Substitutions in a nanobody designed against a Variovorax monooxygenase family protein

The target was an antibiotic biosynthesis monooxygenase family protein from Variovorax, and the sequence used may represent one domain of it.

Target sequence: MIVEVAEFRVKAEDHAEFGKALATGVEKFLSRSRGYRSHRILGGIESLGRYLLVVQWESVEDHMHGFRGGPTFADWRAIISPFFVQPPKMEHFAISDES

The site comprised a helical surface (Val60, Glu61, Met64, His65, Arg68, Gly69 and Phe73), the loop residue Pro88 and a stretch of strand (Lys89, Met90 and Glu91). The binder was a nanobody of 124 residues that approached this site with its three complementarity-determining regions (CDRs). Its residues are numbered sequentially, without an antibody numbering scheme.

Starting nanobody sequence: QVQLQESGGGLVQAGGSLRLSCAASGRTFSLGYIGWFRQAPGKEREFVAAIEWYDPQTYDADSVKGRFAISRDNAKNTVYLQMNSLKPEDTAVYYCAAQLSLTDWDDAEKYNYWGQGTQVTVSS

A model of the two together, with the target as the first chain:
């Protein structure tokens, strides 16, 4: 059980449209991938052009090999990547508390 | 755990070409960025190029843009650096490196795994 945190940077004027695109991409593709458990989409308050996608996965392999290396990743990227002003940043975390 | 092994270094005349290889083994399914850094004697380690393991997106340092090309063959778990139009200032030890994340592709501190290095020497 691990957590993916992805950071997206978009133009501030695109923040509402990107938030909708990101939610659509999760619904159609990410949430249907093997090992997906849950997600949160966080829109920046101080920076409207900043989003975090927080995803709980059963394993790093399910995220990286299963989703990013899987058949629908290109479709996911096509929905969200037109908004990027820079490449997304992404890393994985272990859950360090039990709540 | 990921292990990286470079090959293809050597001596080449200015204007020549070399192709470096980096073979990855172990838990390669978790690779984010894999790339090349270089270090000349008395200089700091310098970013050269990086590629995403699962996506063909590439990044090049300005000093090598148009001359070097990074590529990958995931069936062989191998990343390549094609180096063309080599100059004496390209002389360095070239290191293959990998990170398990997609953070800062040009920041050596973000890379978790490193090869032993391969020497490239460009004579004038």

All structures were computed, and every statement about binding rests on a predicted rating of the interface, not on a measurement. Each design was made by substituting residues in the best design so far and was compared with it.

The first design changed tyrosine 54 to lysine and tyrosine 59 to leucine, both in CDR2, and was far less likely to bind, by the model. Tyr54 had lain against the target's Met64, His65, Arg68 and Gly69, and Tyr59 against its Pro87. The variant could not be placed reliably on the target. A lysine near Arg68 may have been unfavorable, but the two substitutions could not be separated.

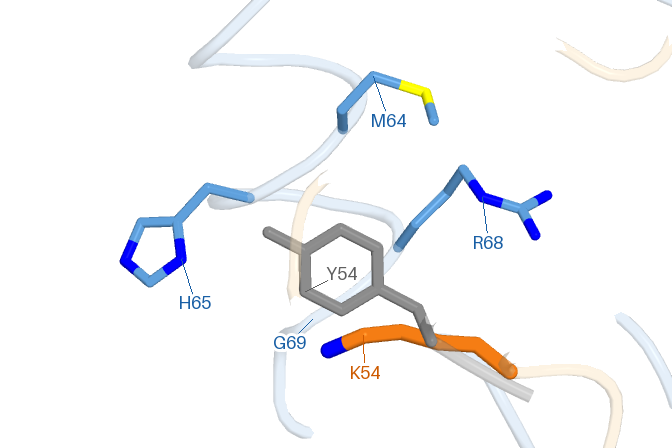
Tyrosine 54 to lysine near target Met64, His65, Arg68 and Gly69, with the old side chain gray, the new one orange and target residues blue, as in all close-ups. Throughout, dashed lines are the polar contacts of just the one model drawn; the description keeps to bonds found in a majority of the models.

Changing tyrosine 59 to glutamate alone gave a design that ranked worse than the start. The tyrosine had rested on the target's Pro87, which the glutamate only grazed. Aromatic rings pack well against proline, and a carboxylate was probably a poor replacement for that surface.

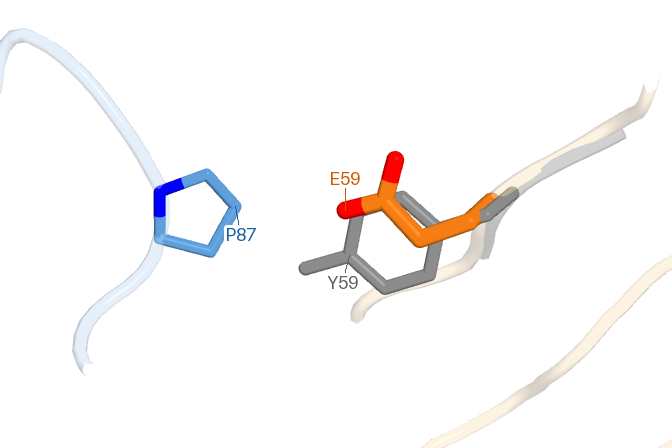
Tyrosine 59 to glutamate, shown with target Pro87.

With tyrosine 33 to phenylalanine in CDR1, the design scored below the start. Tyr33 had made marginal contact with the target's Pro87 and Pro88, and Phe33 kept no consistent contact. Only a hydroxyl was removed, and such weak contacts did not explain why it mattered.

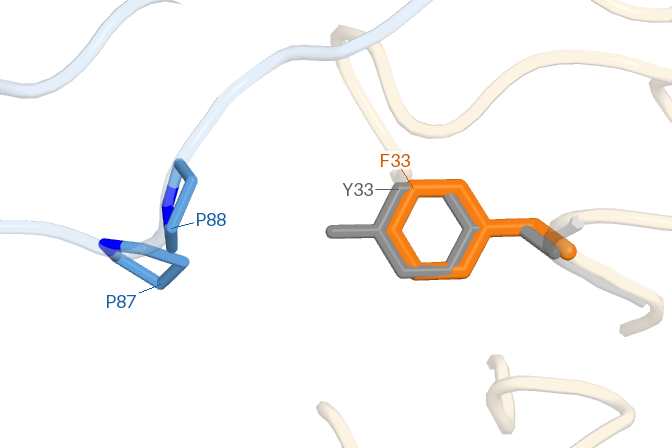
Tyrosine 33 to phenylalanine, shown with target Pro87 and Pro88.

Tyrosine 59 to methionine, combined with serine 101 to aspartate in CDR3, was expected to give a weaker binder. Met59 retained the packing on the target's Pro87. Asp101, like the serine, lay against the target's Glu91, but it brought one negative charge close to another. Repulsion was a plausible cause, although the methionine may have contributed.

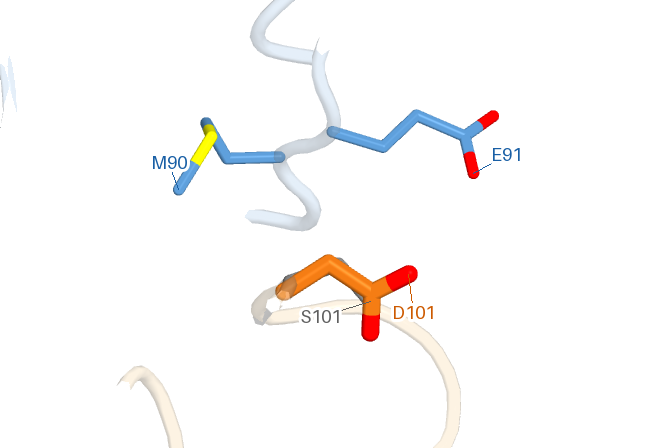
Serine 101 to aspartate, shown with target Met90 and Glu91.

The next design carried phenylalanine 29 to lysine in CDR1 and aspartate 55 to glutamine in CDR2. It ranked better and became the best design so far. Lys29 packed on the target's Glu61 and His65 as the phenylalanine had, while adding a positive charge near the glutamate. Asp55 had formed a salt bridge with the target's Arg77; Gln55 instead hydrogen-bonded to the backbone of Arg68 and packed on Phe73. The binder's Leu102 also gained contact with Arg68. Either substitution could have produced the gain, and both were carried forward.

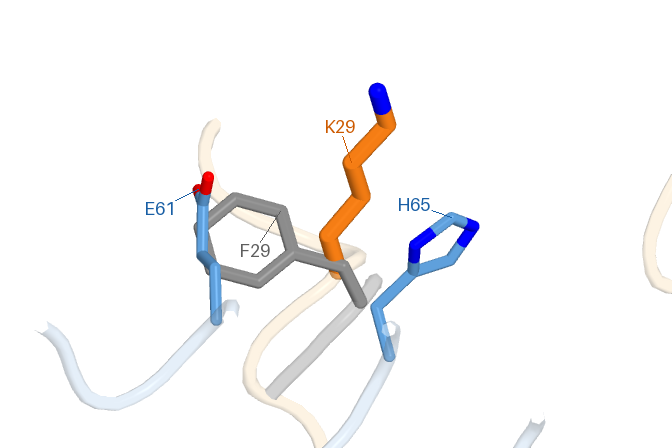
Phenylalanine 29 to lysine, shown with target Glu61 and His65.

Serine 30 to methionine and leucine 31 to isoleucine, both in CDR1, left the ranking about the same and were not kept. Ser30 had only brushed the target's Val60, Glu61 and Met64, whereas Met30 packed on Val60 and Glu61. Position 31 remained at the fringe of Met64. The added packing thus brought no net benefit in this pairing.

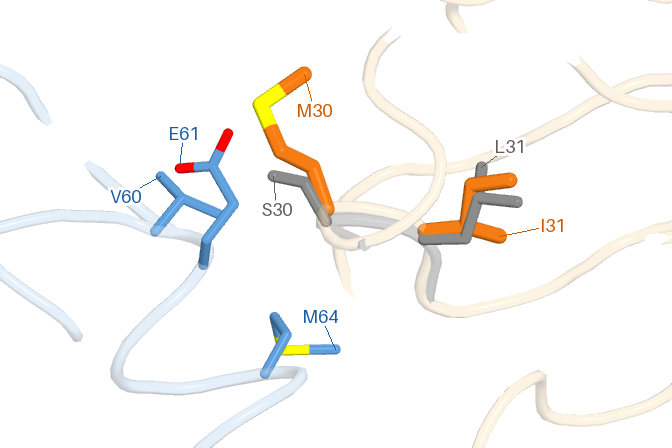
Serine 30 to methionine and leucine 31 to isoleucine, shown with target Val60, Glu61 and Met64.

A design with tyrosine 54 to serine and leucine 102 to tyrosine scored level with the best design so far, which was retained. Ser54 touched only the target's Arg68, giving up Met64, His65 and Gly69, and the binder's Ser101 lost contact with Glu91. In CDR3, Tyr102 preserved the leucine's packing on the target's Met64, Arg68 and Met90, along with its backbone-to-backbone hydrogen bond to Met90. The larger ring at 102 may have offset the ring lost at 54, though neither was tested alone.

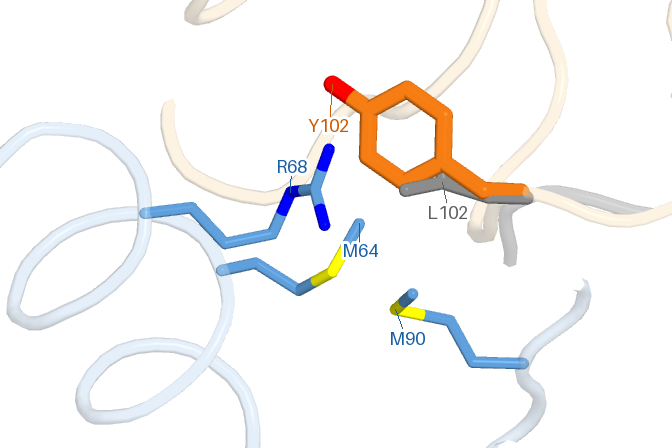
Leucine 102 to tyrosine, shown with target Met64, Arg68 and Met90.

Glutamine 55 to tyrosine, together with leucine 100 to histidine in CDR3, made binding less likely, by the model. Tyr55 packed on the target's Phe73 and Arg77 but lacked the glutamine's hydrogen bond to the Arg68 backbone. His100, like the leucine, scarcely reached the target's Met64, Met90 and His92. The lost bond or the more polar residue at 100 could have been responsible.

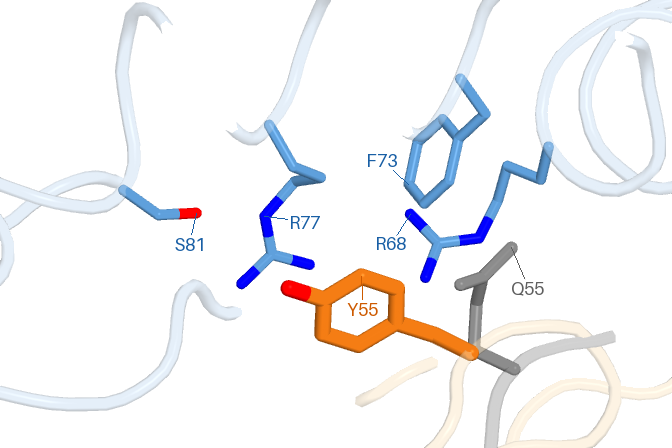
Glutamine 55 to tyrosine, shown with target Arg68, Phe73, Arg77 and Ser81.

When serine 30 to isoleucine was paired with tyrosine 54 to leucine, the design ranked worse. Ile30 packed on the target's Val60 and Glu61, which the serine had hardly reached. Leu54 kept the tyrosine's contacts with the target's His65 and Gly69 but lost those with Met64 and Arg68, so it covered less of the helix.

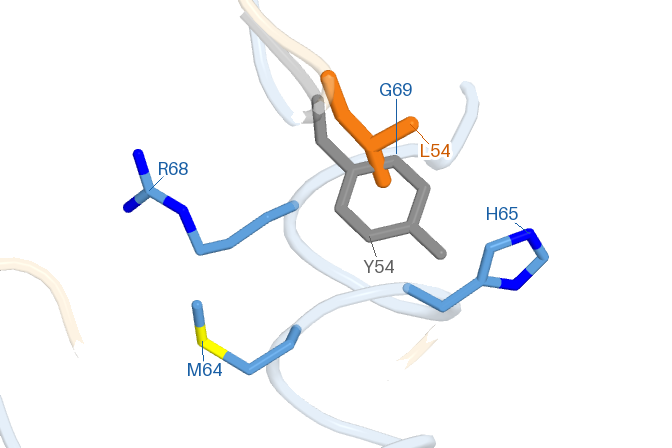
Tyrosine 54 to leucine, shown with target Met64, His65, Arg68 and Gly69.

Serine 30 to isoleucine on its own was expected to give a stronger binder, and this became the best design so far. The branched, nonpolar side chain again packed on the target's Val60 and Glu61, probably burying surface that the serine had left open. Methionine had reached the same residues without a gain, so shape, or the accompanying change at 31, may have mattered. The result also identified Leu54 as the liability in the preceding design.

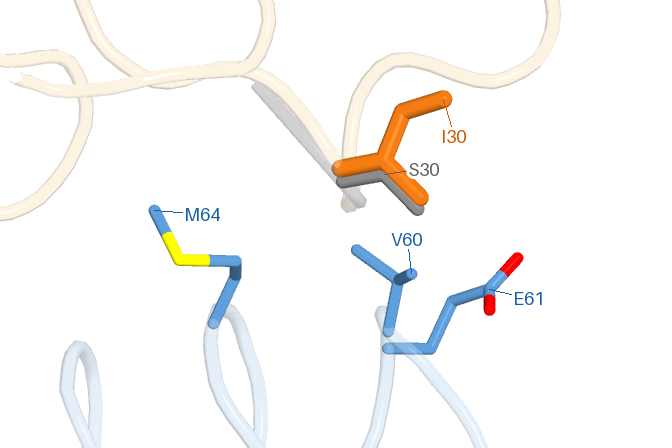
Serine 30 to isoleucine, shown with target Val60, Glu61 and Met64.

Two CDR3 substitutions, leucine 100 to tyrosine and aspartate 104 to leucine, scored below the Ile30 design. Tyr100 made a backbone hydrogen bond with the target's His92, where the leucine had made little contact. However, Leu104 could not form the aspartate's salt bridge with the target's Lys89, and the binder's Tyr54 lost its packing on Arg68. These losses may have outweighed the new bond.

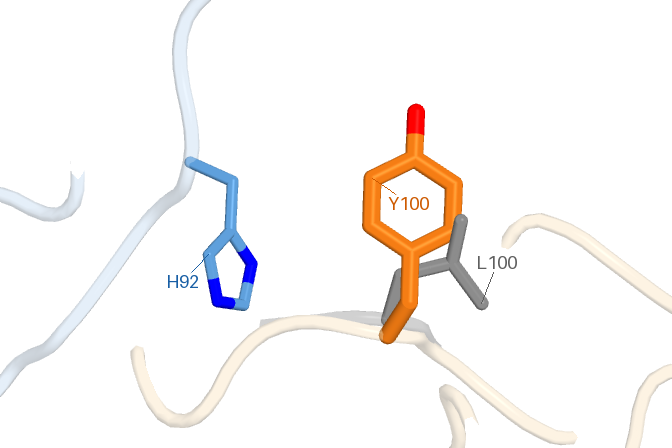
Leucine 100 to tyrosine, shown with target His92.

Isoleucine 30 to leucine with tyrosine 54 to phenylalanine ranked worse. Leu30 contacted the same target residues as the isoleucine, Val60 and Glu61. Phe54 still covered the target's Met64, His65 and Gly69, but it lost Arg68 and the hydrogen bond that Tyr54 made to His65 in the best design so far. This suggested a role for the hydroxyl, without excluding an effect of the altered branching at 30.

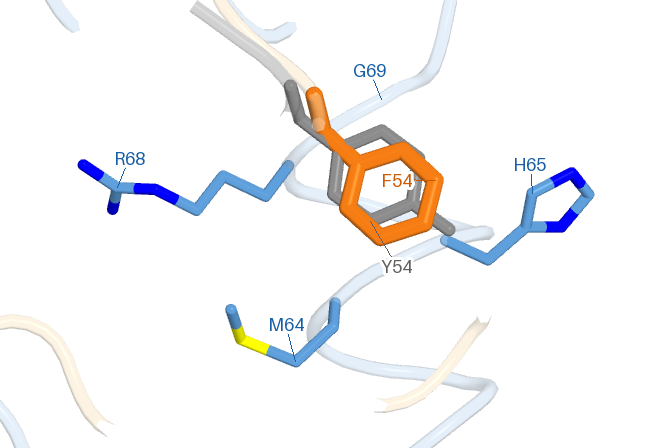
Tyrosine 54 to phenylalanine, shown with target Met64, His65, Arg68 and Gly69.

The model also judged a design with lysine 29 to proline and tyrosine 59 to arginine less likely to bind. Both new residues kept their predecessors' packing, Pro29 on the target's His65 and Arg59 on its Pro87, while the binder's Tyr54 lost contact with Arg68. The contacts offered little explanation, although proline removed a positive charge and may have constrained CDR1.

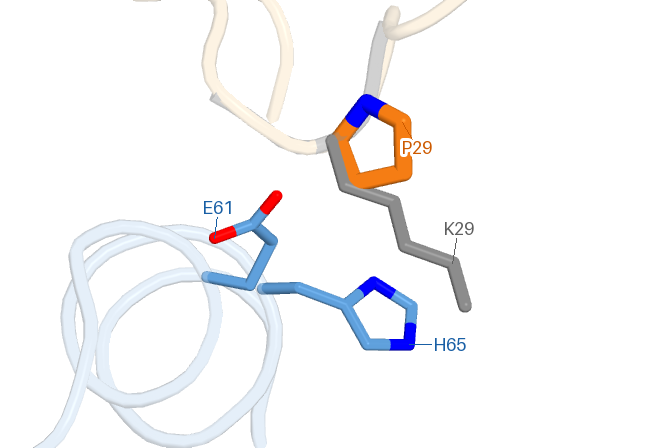
Lysine 29 to proline, shown with target Glu61 and His65.

Glycine 32 to valine in CDR1 and serine 101 to arginine in CDR3 together ranked better, and both were carried forward. Val32 packed on the target's Met64, which the glycine had barely approached. Arg101 lay against the target's Glu91, as the serine had, now with a complementary charge, although no salt bridge was seen. The binder's Lys29 regained contact with Glu61, and its Leu102 reached Pro88. Meanwhile, the target's Arg68 lost its salt bridge with the binder's Glu52 and its packing with Tyr54 and Leu102. Nonpolar packing and charge pairing were both plausible sources of the gain.

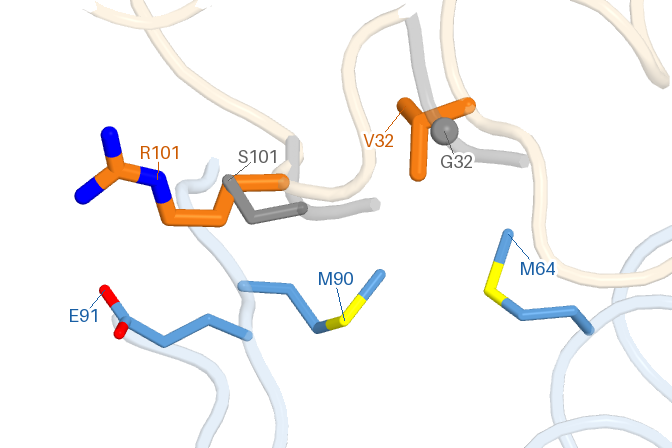
Serine 101 to arginine and glycine 32 to valine, shown with target Met64, Met90 and Glu91.

Glutamine 55 to tryptophan produced no appreciable change in the predicted likelihood of binding and was not kept. The glutamine's hydrogen bond to the backbone of the target's Arg68 disappeared, but the indole spread across Phe73, Ala74 and Arg77, and the binder's Tyr54 returned to Arg68. Broader packing apparently compensated for the bond.

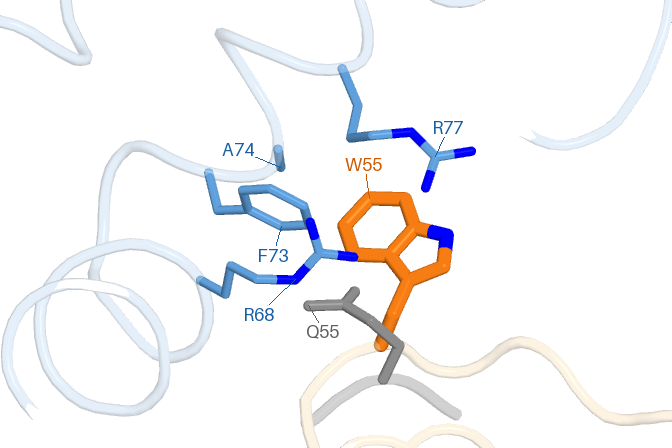
Glutamine 55 to tryptophan, shown with target Arg68, Phe73, Ala74 and Arg77.

Lysine 29 to threonine scored below the best design so far. The lysine had packed on the target's Glu61 and His65, whereas the shorter, neutral threonine only skimmed these residues and Met64. This single substitution supported a contribution from the lysine's reach, its charge or both.

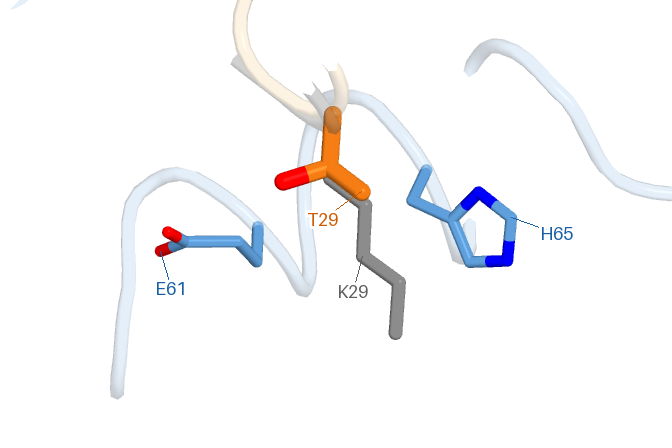
Lysine 29 to threonine, shown with target Glu61 and His65.

Arginine 27 to asparagine in CDR1, with glutamine 55 to leucine, was expected to give a weaker binder. The salt bridge from Arg27 to the target's Glu61 was replaced by a hydrogen bond. Leu55 kept the packing on the target's Phe73 but could not bond to the Arg68 backbone. The binder's Glu52, Tyr54 and Leu102 all re-engaged Arg68, which evidently did not make up for the two substitutions.

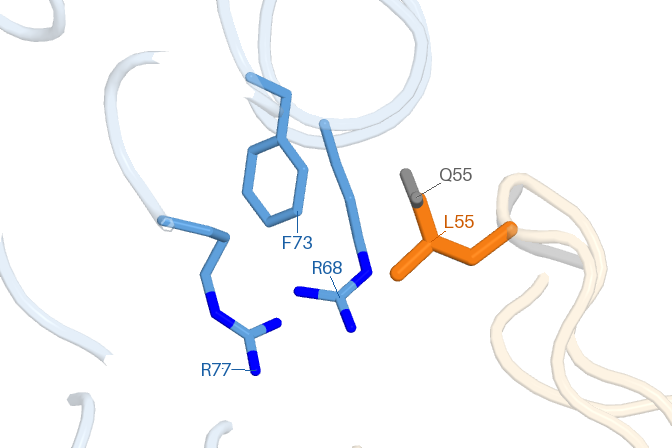
Glutamine 55 to leucine, shown with target Arg68, Phe73 and Arg77.

Lysine 29 to serine with isoleucine 30 to lysine ranked far worse. Lys29 had packed on the target's Glu61 and His65, and Ile30 on its Val60 and Glu61. The model found no dependable bound arrangement for the variant, so its contacts could not be assessed. Moving the lysine along by one position apparently could not replace the combination of a long side chain at 29 and a nonpolar one at 30.

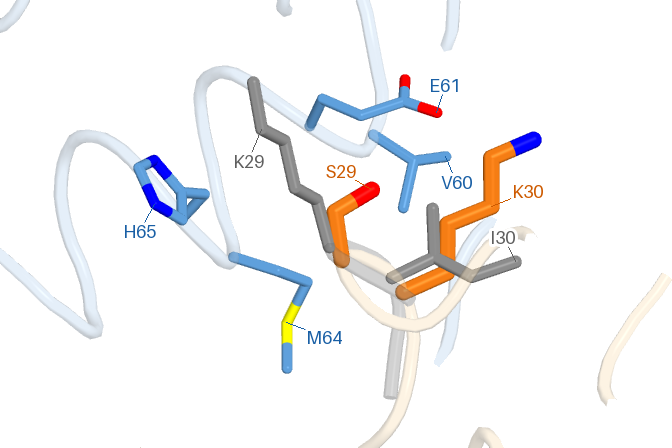
Lysine 29 to serine and isoleucine 30 to lysine, shown with target Val60, Glu61, Met64 and His65.

The best design overall carried five substitutions: phenylalanine 29 to lysine, serine 30 to isoleucine, glycine 32 to valine, aspartate 55 to glutamine and serine 101 to arginine. It ranked far better than the start, and its interface was predicted with confidence.

Final nanobody sequence: QVQLQESGGGLVQAGGSLRLSCAASGRTKILVYIGWFRQAPGKEREFVAAIEWYQPQTYDADSVKGRFAISRDNAKNTVYLQMNSLKPEDTAVYYCAAQLRLTDWDDAEKYNYWGQGTQVTVSS

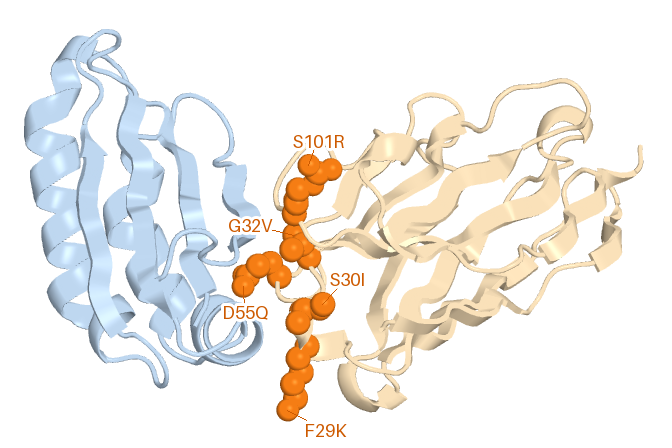
The final complex, with the target pale blue, the binder pale orange and the side chains that differ from the start shown as orange spheres.

The predictions favored a binder that met the target's acidic residues with long, positive side chains: Arg27 and Lys29 at Glu61, and Arg101 at Glu91. They favored branched, nonpolar residues on the helical surface, with Ile30 on the target's Val60 and Glu61, and Val32 on its Met64. Of the five retained substitutions, only Ile30 was introduced alone. In CDR2, the preferred residues were Tyr54, which covered the target's Met64, His65 and Gly69 and hydrogen-bonded to His65, and Gln55, which joined packing on Phe73 to a bond with the Arg68 backbone; tryptophan served about equally at 55. The binder's Leu102 held the strand through packing and a backbone hydrogen bond to the target's Met90.

The predictions disfavored threonine at binder position 29, leucine at 54, phenylalanine at 33 and glutamate at 59. Less certainly, because the substitutions came in pairs, they argued against placing a negative charge beside the target's Glu91, putting lysine at binder position 30 or 54, and removing the charge of the binder's Arg27 or Asp104.